# Shaping a Helical Minibinder for a DUF917 Family Protein

The starting design is a 69-residue minibinder with three helices and no reliable placement on its target, a DUF917 family protein. All structures and outcomes here come from computed predictions of the interface, not from measurement.

Target sequence: MKKLSIQDLRDTVVGATLLGSGGGGSPDNGMKLVDEIAKIKKEVNLADPNEVPDTEYVAMVAGMGSPAALKEKGFGPEGIYAFEGLQKVYGWIGVNFKLVMPCETGGFNTITPIYVAAVKGLDVVDADGTGGRAVPELGTTLYYLYGIPTSPIVLADRNGNLVVGWTKDPMDAPLAEEIGRYVVTAFGMLAGLGTWVATGNQVKSCLEPGVVWKSREVGRAIREAKVKGKDLVAEVVTVLKGY

Starting binder: MTKREKLKKFGDELIERAKNSKDKEVVEELIEELEEFLKENGIDEYSFDALQVLARLIYIILQIEYNYN

Each variant is made from the running best and compared with it. Residues belong to the binder unless marked as the target's.

## The helices and their connecting loop

What happens with Ile31 to Met in helix 2, Tyr46 to His in the following loop and Leu62 to Met in helix 3? The variant is predicted to bind more weakly, so the start remains the running best. Neither has a dependable pose, leaving no contacts to explain why.

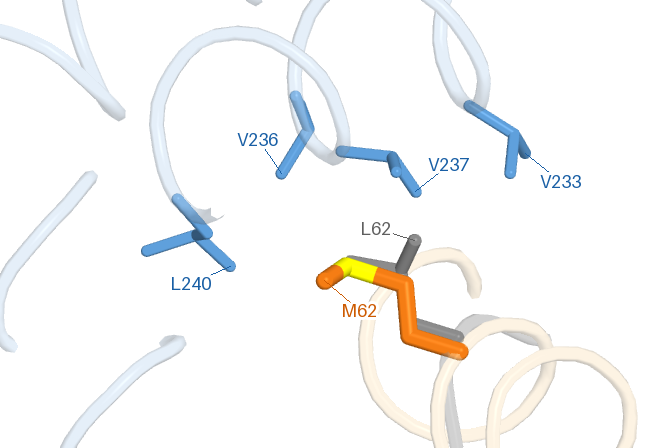
Leu62 to Met near target Val233, Val237 and Leu240, with the old binder overlaid on the new pose (old side chain gray, new orange, target blue). Throughout, dashed lines are the polar contacts of just the one model drawn; the discussion ignores those that don't recur across predictions.

How about Glu28 to Leu in helix 2, with Gln52 to Met and Ala55 to Gly in helix 3? This variant is predicted to bind far more tightly and becomes the running best. A definite pose emerges: Met52 rests against the target's Thr17, Gly22 and Pro27, while Gly55 grazes target Leu18 and Ser21. Leu28 has no consistent partner. A nonpolar methionine and a tiny glycine may let helix 3 settle close, though neither is tested alone.

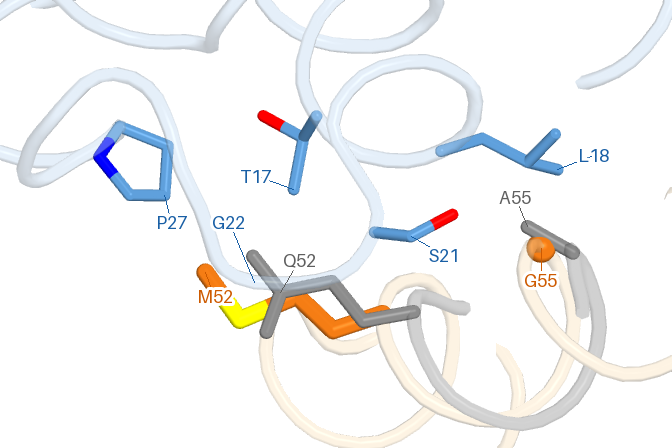
Gln52 to Met and Ala55 to Gly beside target Thr17, Leu18, Ser21, Gly22 and Pro27.

## Along helix 3

What follows from Lys19 to Glu in helix 1, Lys22 to Thr just beyond it and Ile58 to Val in helix 3? Predicted binding is much weaker. Ile58 sits against the target's Val233 and Val236, whereas the shorter valine only skims that helix, and binder Tyr68 leaves target Leu240. Positions 19 and 22 make no lasting contact, so their part is unclear.

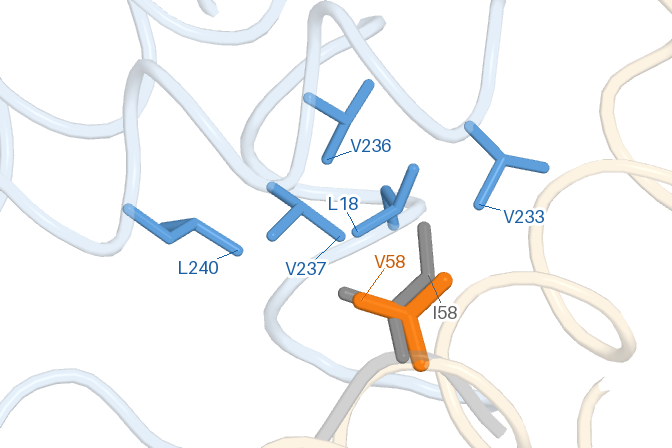
Ile58 to Val near target Val233, Val236, Val237 and Leu240.

How does helix 3 take Leu51 to Tyr, Met52 to Gln and Ile58 to Met? Together they are predicted to impair binding severely. The pose, which had Leu51 against target Ile222, becomes uncertain. Crowding at 51 or renewed polarity at 52 could be responsible.

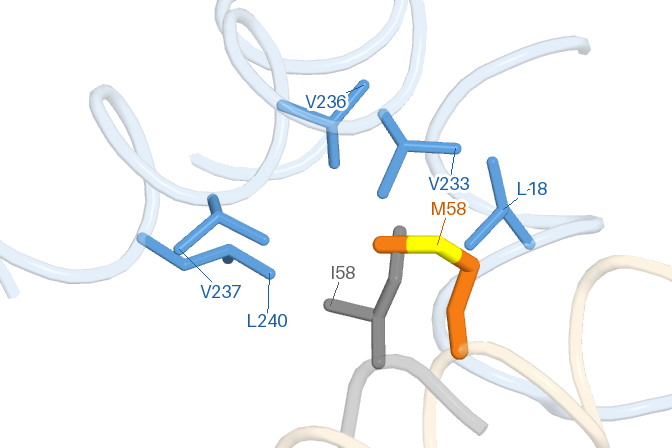
Ile58 to Met near target Leu18, Val233 and Val236.

What if helix 3 turns more polar, through Phe48 to Asn, Met52 to Ser and Tyr66 to Glu? The variant is predicted to bind far more weakly. Phe48 had covered the target's Val13, Val14, Thr17, Pro27, Asp28 and Met31. In a shifted pose, Asn48 and Ser52 hydrogen-bond to the target backbone at Gly22 and Ser21 respectively, while position 66 loses target Lys241. The new bonds seem a poor trade for buried nonpolar surface.

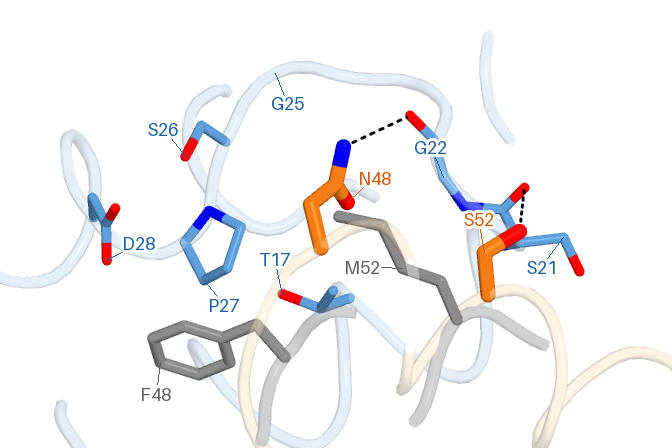
Phe48 to Asn and Met52 to Ser beside target Ser21, Gly22 and Pro27.

Where does Asp44 to Gln in the loop lead, alongside Arg56 to Glu and Ile58 to Met? Modelled binding falls sharply, and no reliable pose remains. Arg56 had met target Ser21 through packing and a backbone hydrogen bond, and Asp44 had brushed target Lys226. The charge reversal might matter, but the contacts cannot identify a cause.

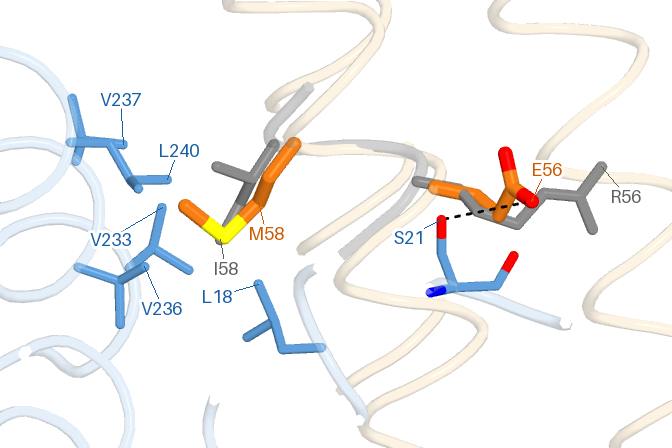
Ile58 to Met and Arg56 to Glu near target Ser21, Val233 and Val236.

And if Lys22 to Thr and Ile58 to Val come with Glu35 to Lys in helix 2? The combination is predicted to improve binding, and all three changes carry forward. Where Glu35 grazed target Val233, Lys35 forms a salt bridge with target Asp231. Binder Tyr59 also gains a hydrogen bond to the backbone of target Leu19. The earlier Thr22 and Val58 variant differs only at 19 and 35, suggesting a benefit from the new charge pair, from keeping Lys19, or both.

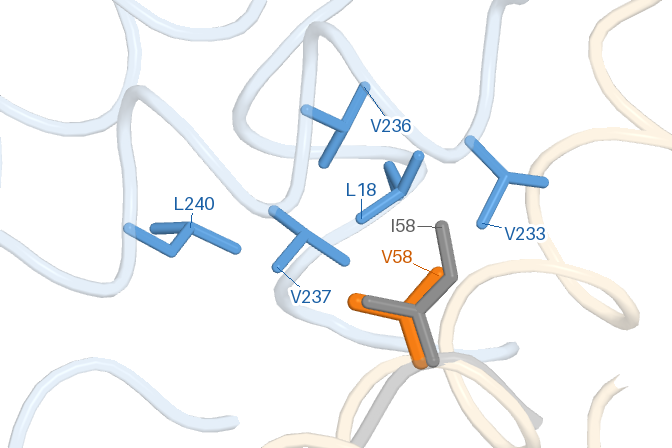
Ile58 to Val among target Leu18, Val233, Val236, Val237 and Leu240.

## The two ends of helix 3

What comes of Val26 to Glu in helix 2, plus Tyr66 to Lys and Asn69 to Gly at the C-terminal end? They are predicted to impair binding. Tyr66 had lain against target Lys241, which another lysine would tend to repel. Binder Glu65 now pairs with Lys241, but the hydrogen bonds from Asn69's backbone to target Arg133 and from Tyr59 to target Leu19 disappear. Position 26 stays off the interface.

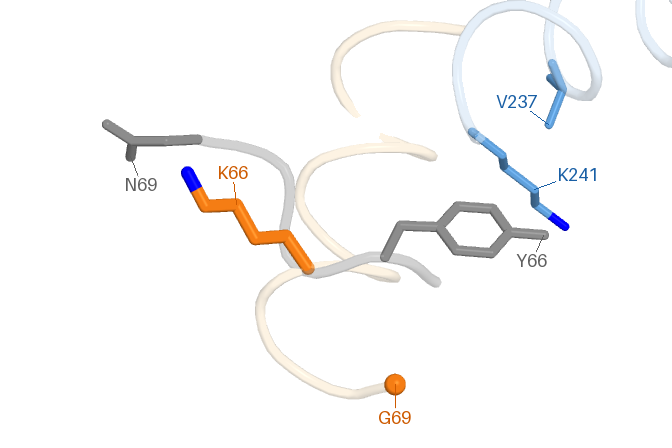
Tyr66 to Lys and Asn69 to Gly, with target Val237 and Lys241.

At the other end, how do Tyr46 to Arg, Phe48 to Leu and Met52 to Tyr fare? The variant is predicted to bind much more weakly and cannot be placed with confidence. Tyr46 had nestled against the target's Ile222, Lys226 and Leu232. Removing the rings at 46 and 48 plausibly loosens two anchors, while Tyr52 may be too bulky.

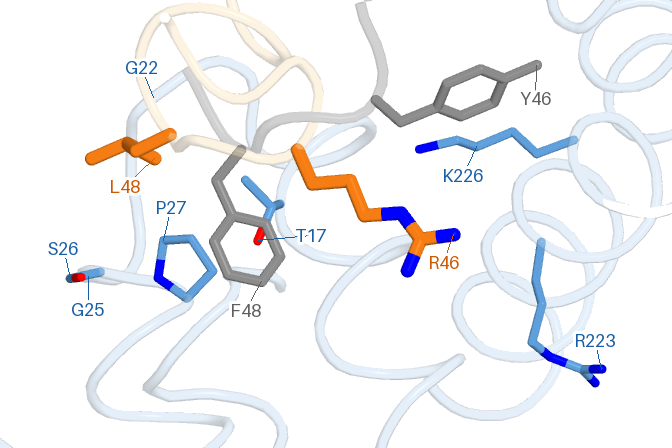
Phe48 to Leu and Tyr46 to Arg near target Thr17, Pro27 and Lys226.

What about Tyr46 to Trp, Phe48 to Asn and Arg56 to Tyr? Predicted binding drops steeply, and the pose is again undefined. Position 46 stays aromatic, but small, polar asparagine probably cannot replace Phe48 on the target's Val13, Val14 and Met31.

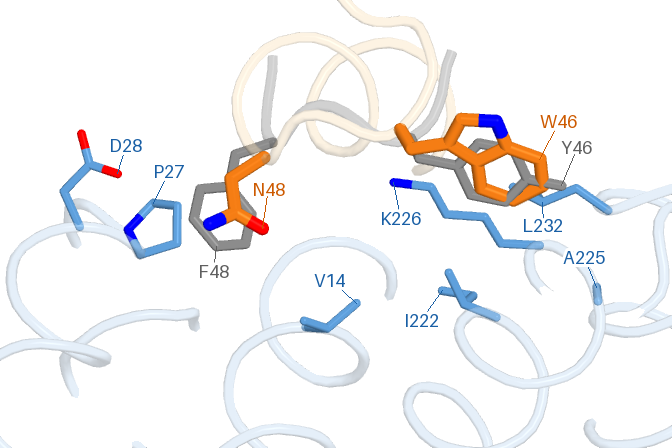
Phe48 to Asn and Tyr46 to Trp near target Val14, Pro27 and Ile222.

Which way do Glu25 to Gln in helix 2, Glu45 to Gln in the loop and Tyr66 to Lys move things? The variant is predicted to bind more weakly. The glutamines leave their own contacts unchanged. As with the previous Lys66, Glu65 takes over target Lys241 and Tyr59 loses target Leu19, which casts suspicion on the shared change.

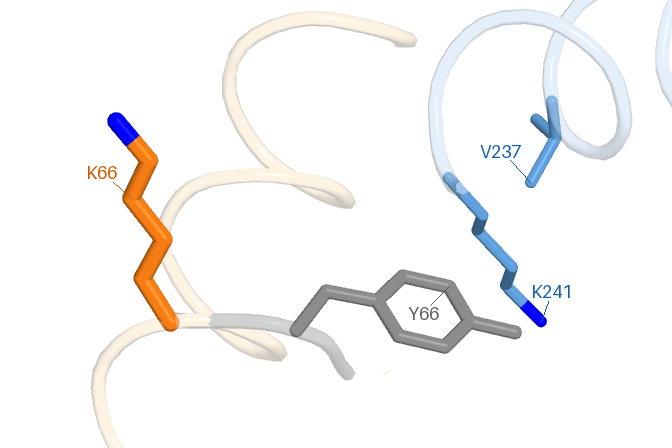
Tyr66 to Lys beside target Val237 and Lys241.

Suppose the changes keep their chemical class: Tyr46 to Trp, with Leu54 to Ile and Val58 to Met in mid-helix? They are predicted to impair binding greatly. Trp46 adds target Ala225 and Met58 presses on the target's valines, but Ile54 loses target Val233, and the hydrogen bonds of Arg56 and Tyr59 vanish. Extra bulk may lift helix 3 from target Leu19 and Ser21.

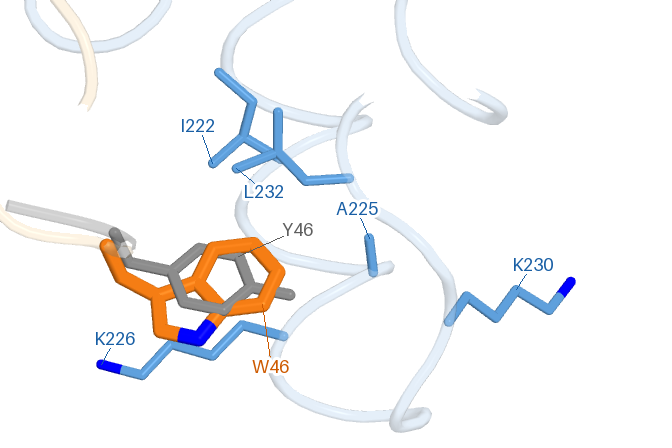
Tyr46 to Trp beside target Ile222, Ala225, Lys226 and Leu232.

What do Met52 to Phe, Arg56 to Lys and Tyr66 to Phe do? Expected binding is far weaker. All three keep their packing partners, but the backbone hydrogen bond to target Ser21 goes, and Leu51 leaves target Ile222. A rigid ring may fit less well than flexible methionine, though the contacts hardly explain so large a loss.

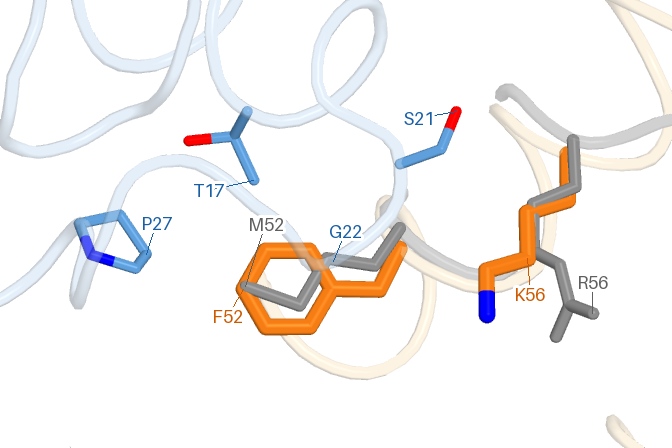
Met52 to Phe and Arg56 to Lys beside target Thr17, Ser21, Gly22 and Pro27.

## Helix 2 and the neighboring face of helix 3

How does the binder respond to Lys8 to Phe in helix 1, with Ile31 to Val and Glu32 to Ala in helix 2? It is predicted to bind more tightly, making this the running best. Val31 touches target Val233 as isoleucine did, positions 8 and 32 have no stable target partner, and Glu45 settles onto target Leu232. These contacts explain little, and an effect on the binder's own fold is possible.

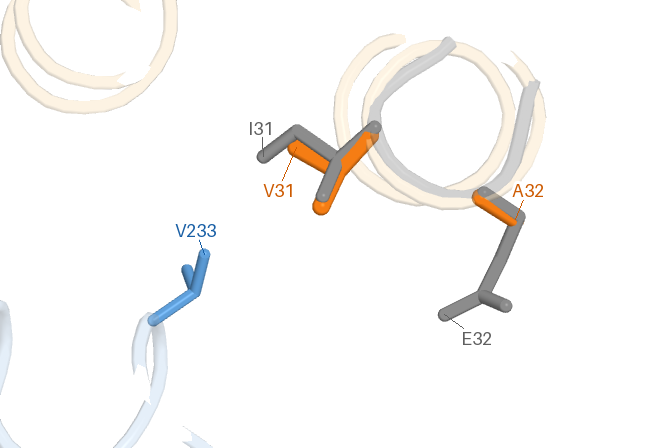
Ile31 to Val and Glu32 to Ala, with target Val233.

What results from Val31 to Ile, Leu51 to Ile and Tyr59 to Glu? The set is predicted to impair binding. Ile31 keeps target Val233, Ile51 trades target Ile222 for Thr17, and Leu54 loses target Leu232 and Val233. Glu59 forms a salt bridge with target Arg133 but gives up target Leu19. The charge pair apparently cannot offset the losses.

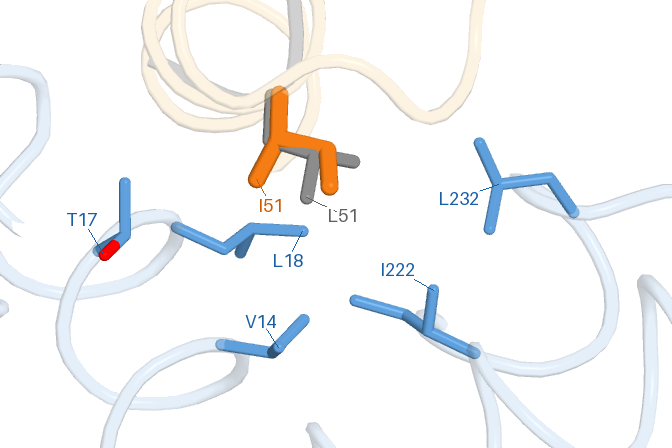
Leu51 to Ile near target Thr17, Leu18 and Ile222.

What should we expect of Lys35 to Asn, Tyr46 to Lys and Tyr59 to Gln? The variant is predicted to bind far more weakly. Asn35 loses the salt bridge to target Asp231, and Lys46 keeps target Ile222 but not Lys226 or Leu232. Lys46 and Gln59 both hydrogen-bond to the target, yet seem unable to replace the broad packing of tyrosine rings.

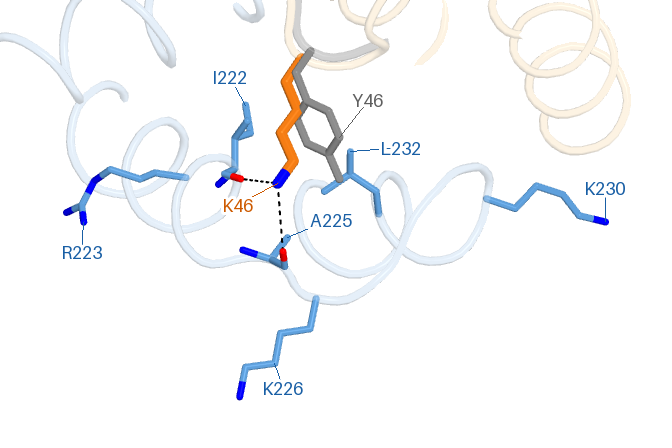
Tyr46 to Lys near target Ile222, Lys226 and Leu232.

How do Val58 to Met, Leu62 to Glu and Tyr66 to Phe play out late in helix 3? Computed binding weakens. Met58 meets target Val236 and Val237, while Glu62 exchanges leucine's packing against target Val237 and Leu240 for salt bridges with target Arg133 and Lys214. Phe66 leaves target Lys241, and Tyr59 leaves target Leu19. Again, added charge pairs appear insufficient.

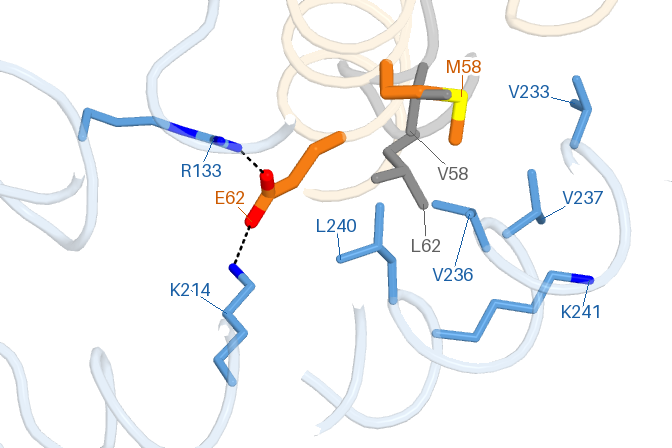
Val58 to Met and Leu62 to Glu near target Arg133, Lys214, Val237 and Leu240.

What is the effect of Met52 to Leu, Arg56 to Leu and Leu62 to Phe? They are predicted to impair binding heavily. The pose that held Met52 and Arg56 against target Ser21 gives way to an uncertain one. All three replacements are nonpolar, suggesting that hydrophobicity without the matching shape is not enough.

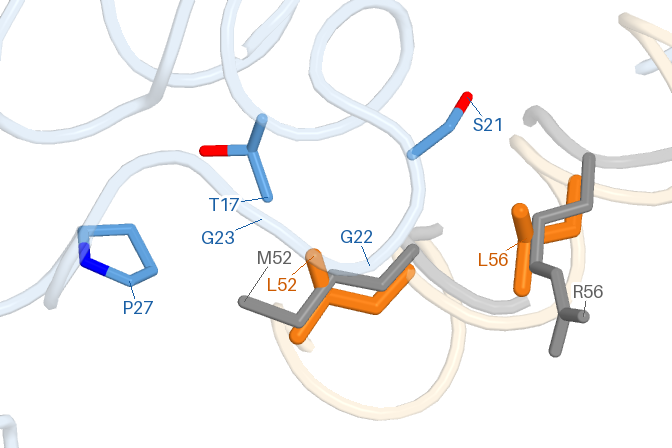
Met52 to Leu and Arg56 to Leu near target Thr17, Ser21 and Pro27.

## The whole interface

The overall best is the variant that adds Phe8, Val31 and Ala32 to the earlier Leu28, Met52, Gly55, Thr22, Lys35 and Val58. It has a confidently modelled interface and is predicted to bind far more tightly than the start.

Final binder: MTKREKLFKFGDELIERAKNSTDKEVVLELVAELKEFLKENGIDEYSFDALMVLGRLVYIILQIEYNYN

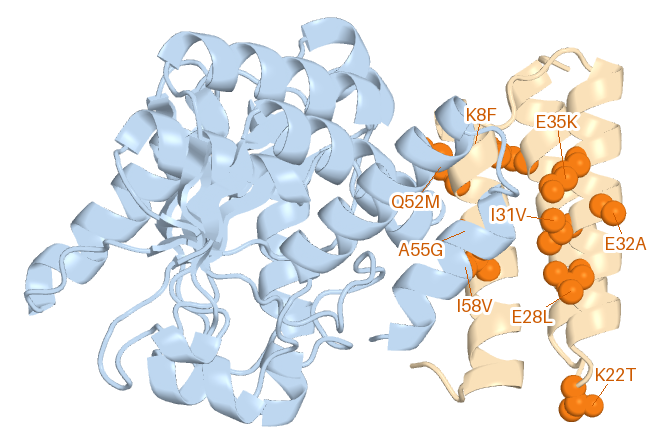
The final complex, with the target pale blue, the binder pale orange and side chains that differ from the start as orange spheres.

What, then, does this target want? Because changes come in groups, each preference is an inference. The predictions favor phenylalanine at 48 over the patch around target Val14, and flexible methionine at 52 beside target Gly22 and Pro27, with glycine nearby at 55. They favor tyrosine at 46, leucines at 51, 54 and 62, and compact valines at 31 and 58 along the nonpolar surface from target Ile222 to Leu240.

Around that core, they favor Lys35 opposite target Asp231, Arg56 at target Ser21, Tyr59 bonded to target Leu19, Tyr66 against target Lys241 and Tyr68 bonded to target Lys214. They disfavor variants that replace Tyr46, Phe48, Met52 or Arg56, put methionine at 58, or trade fitted nonpolar packing for extra hydrogen bonds and salt bridges.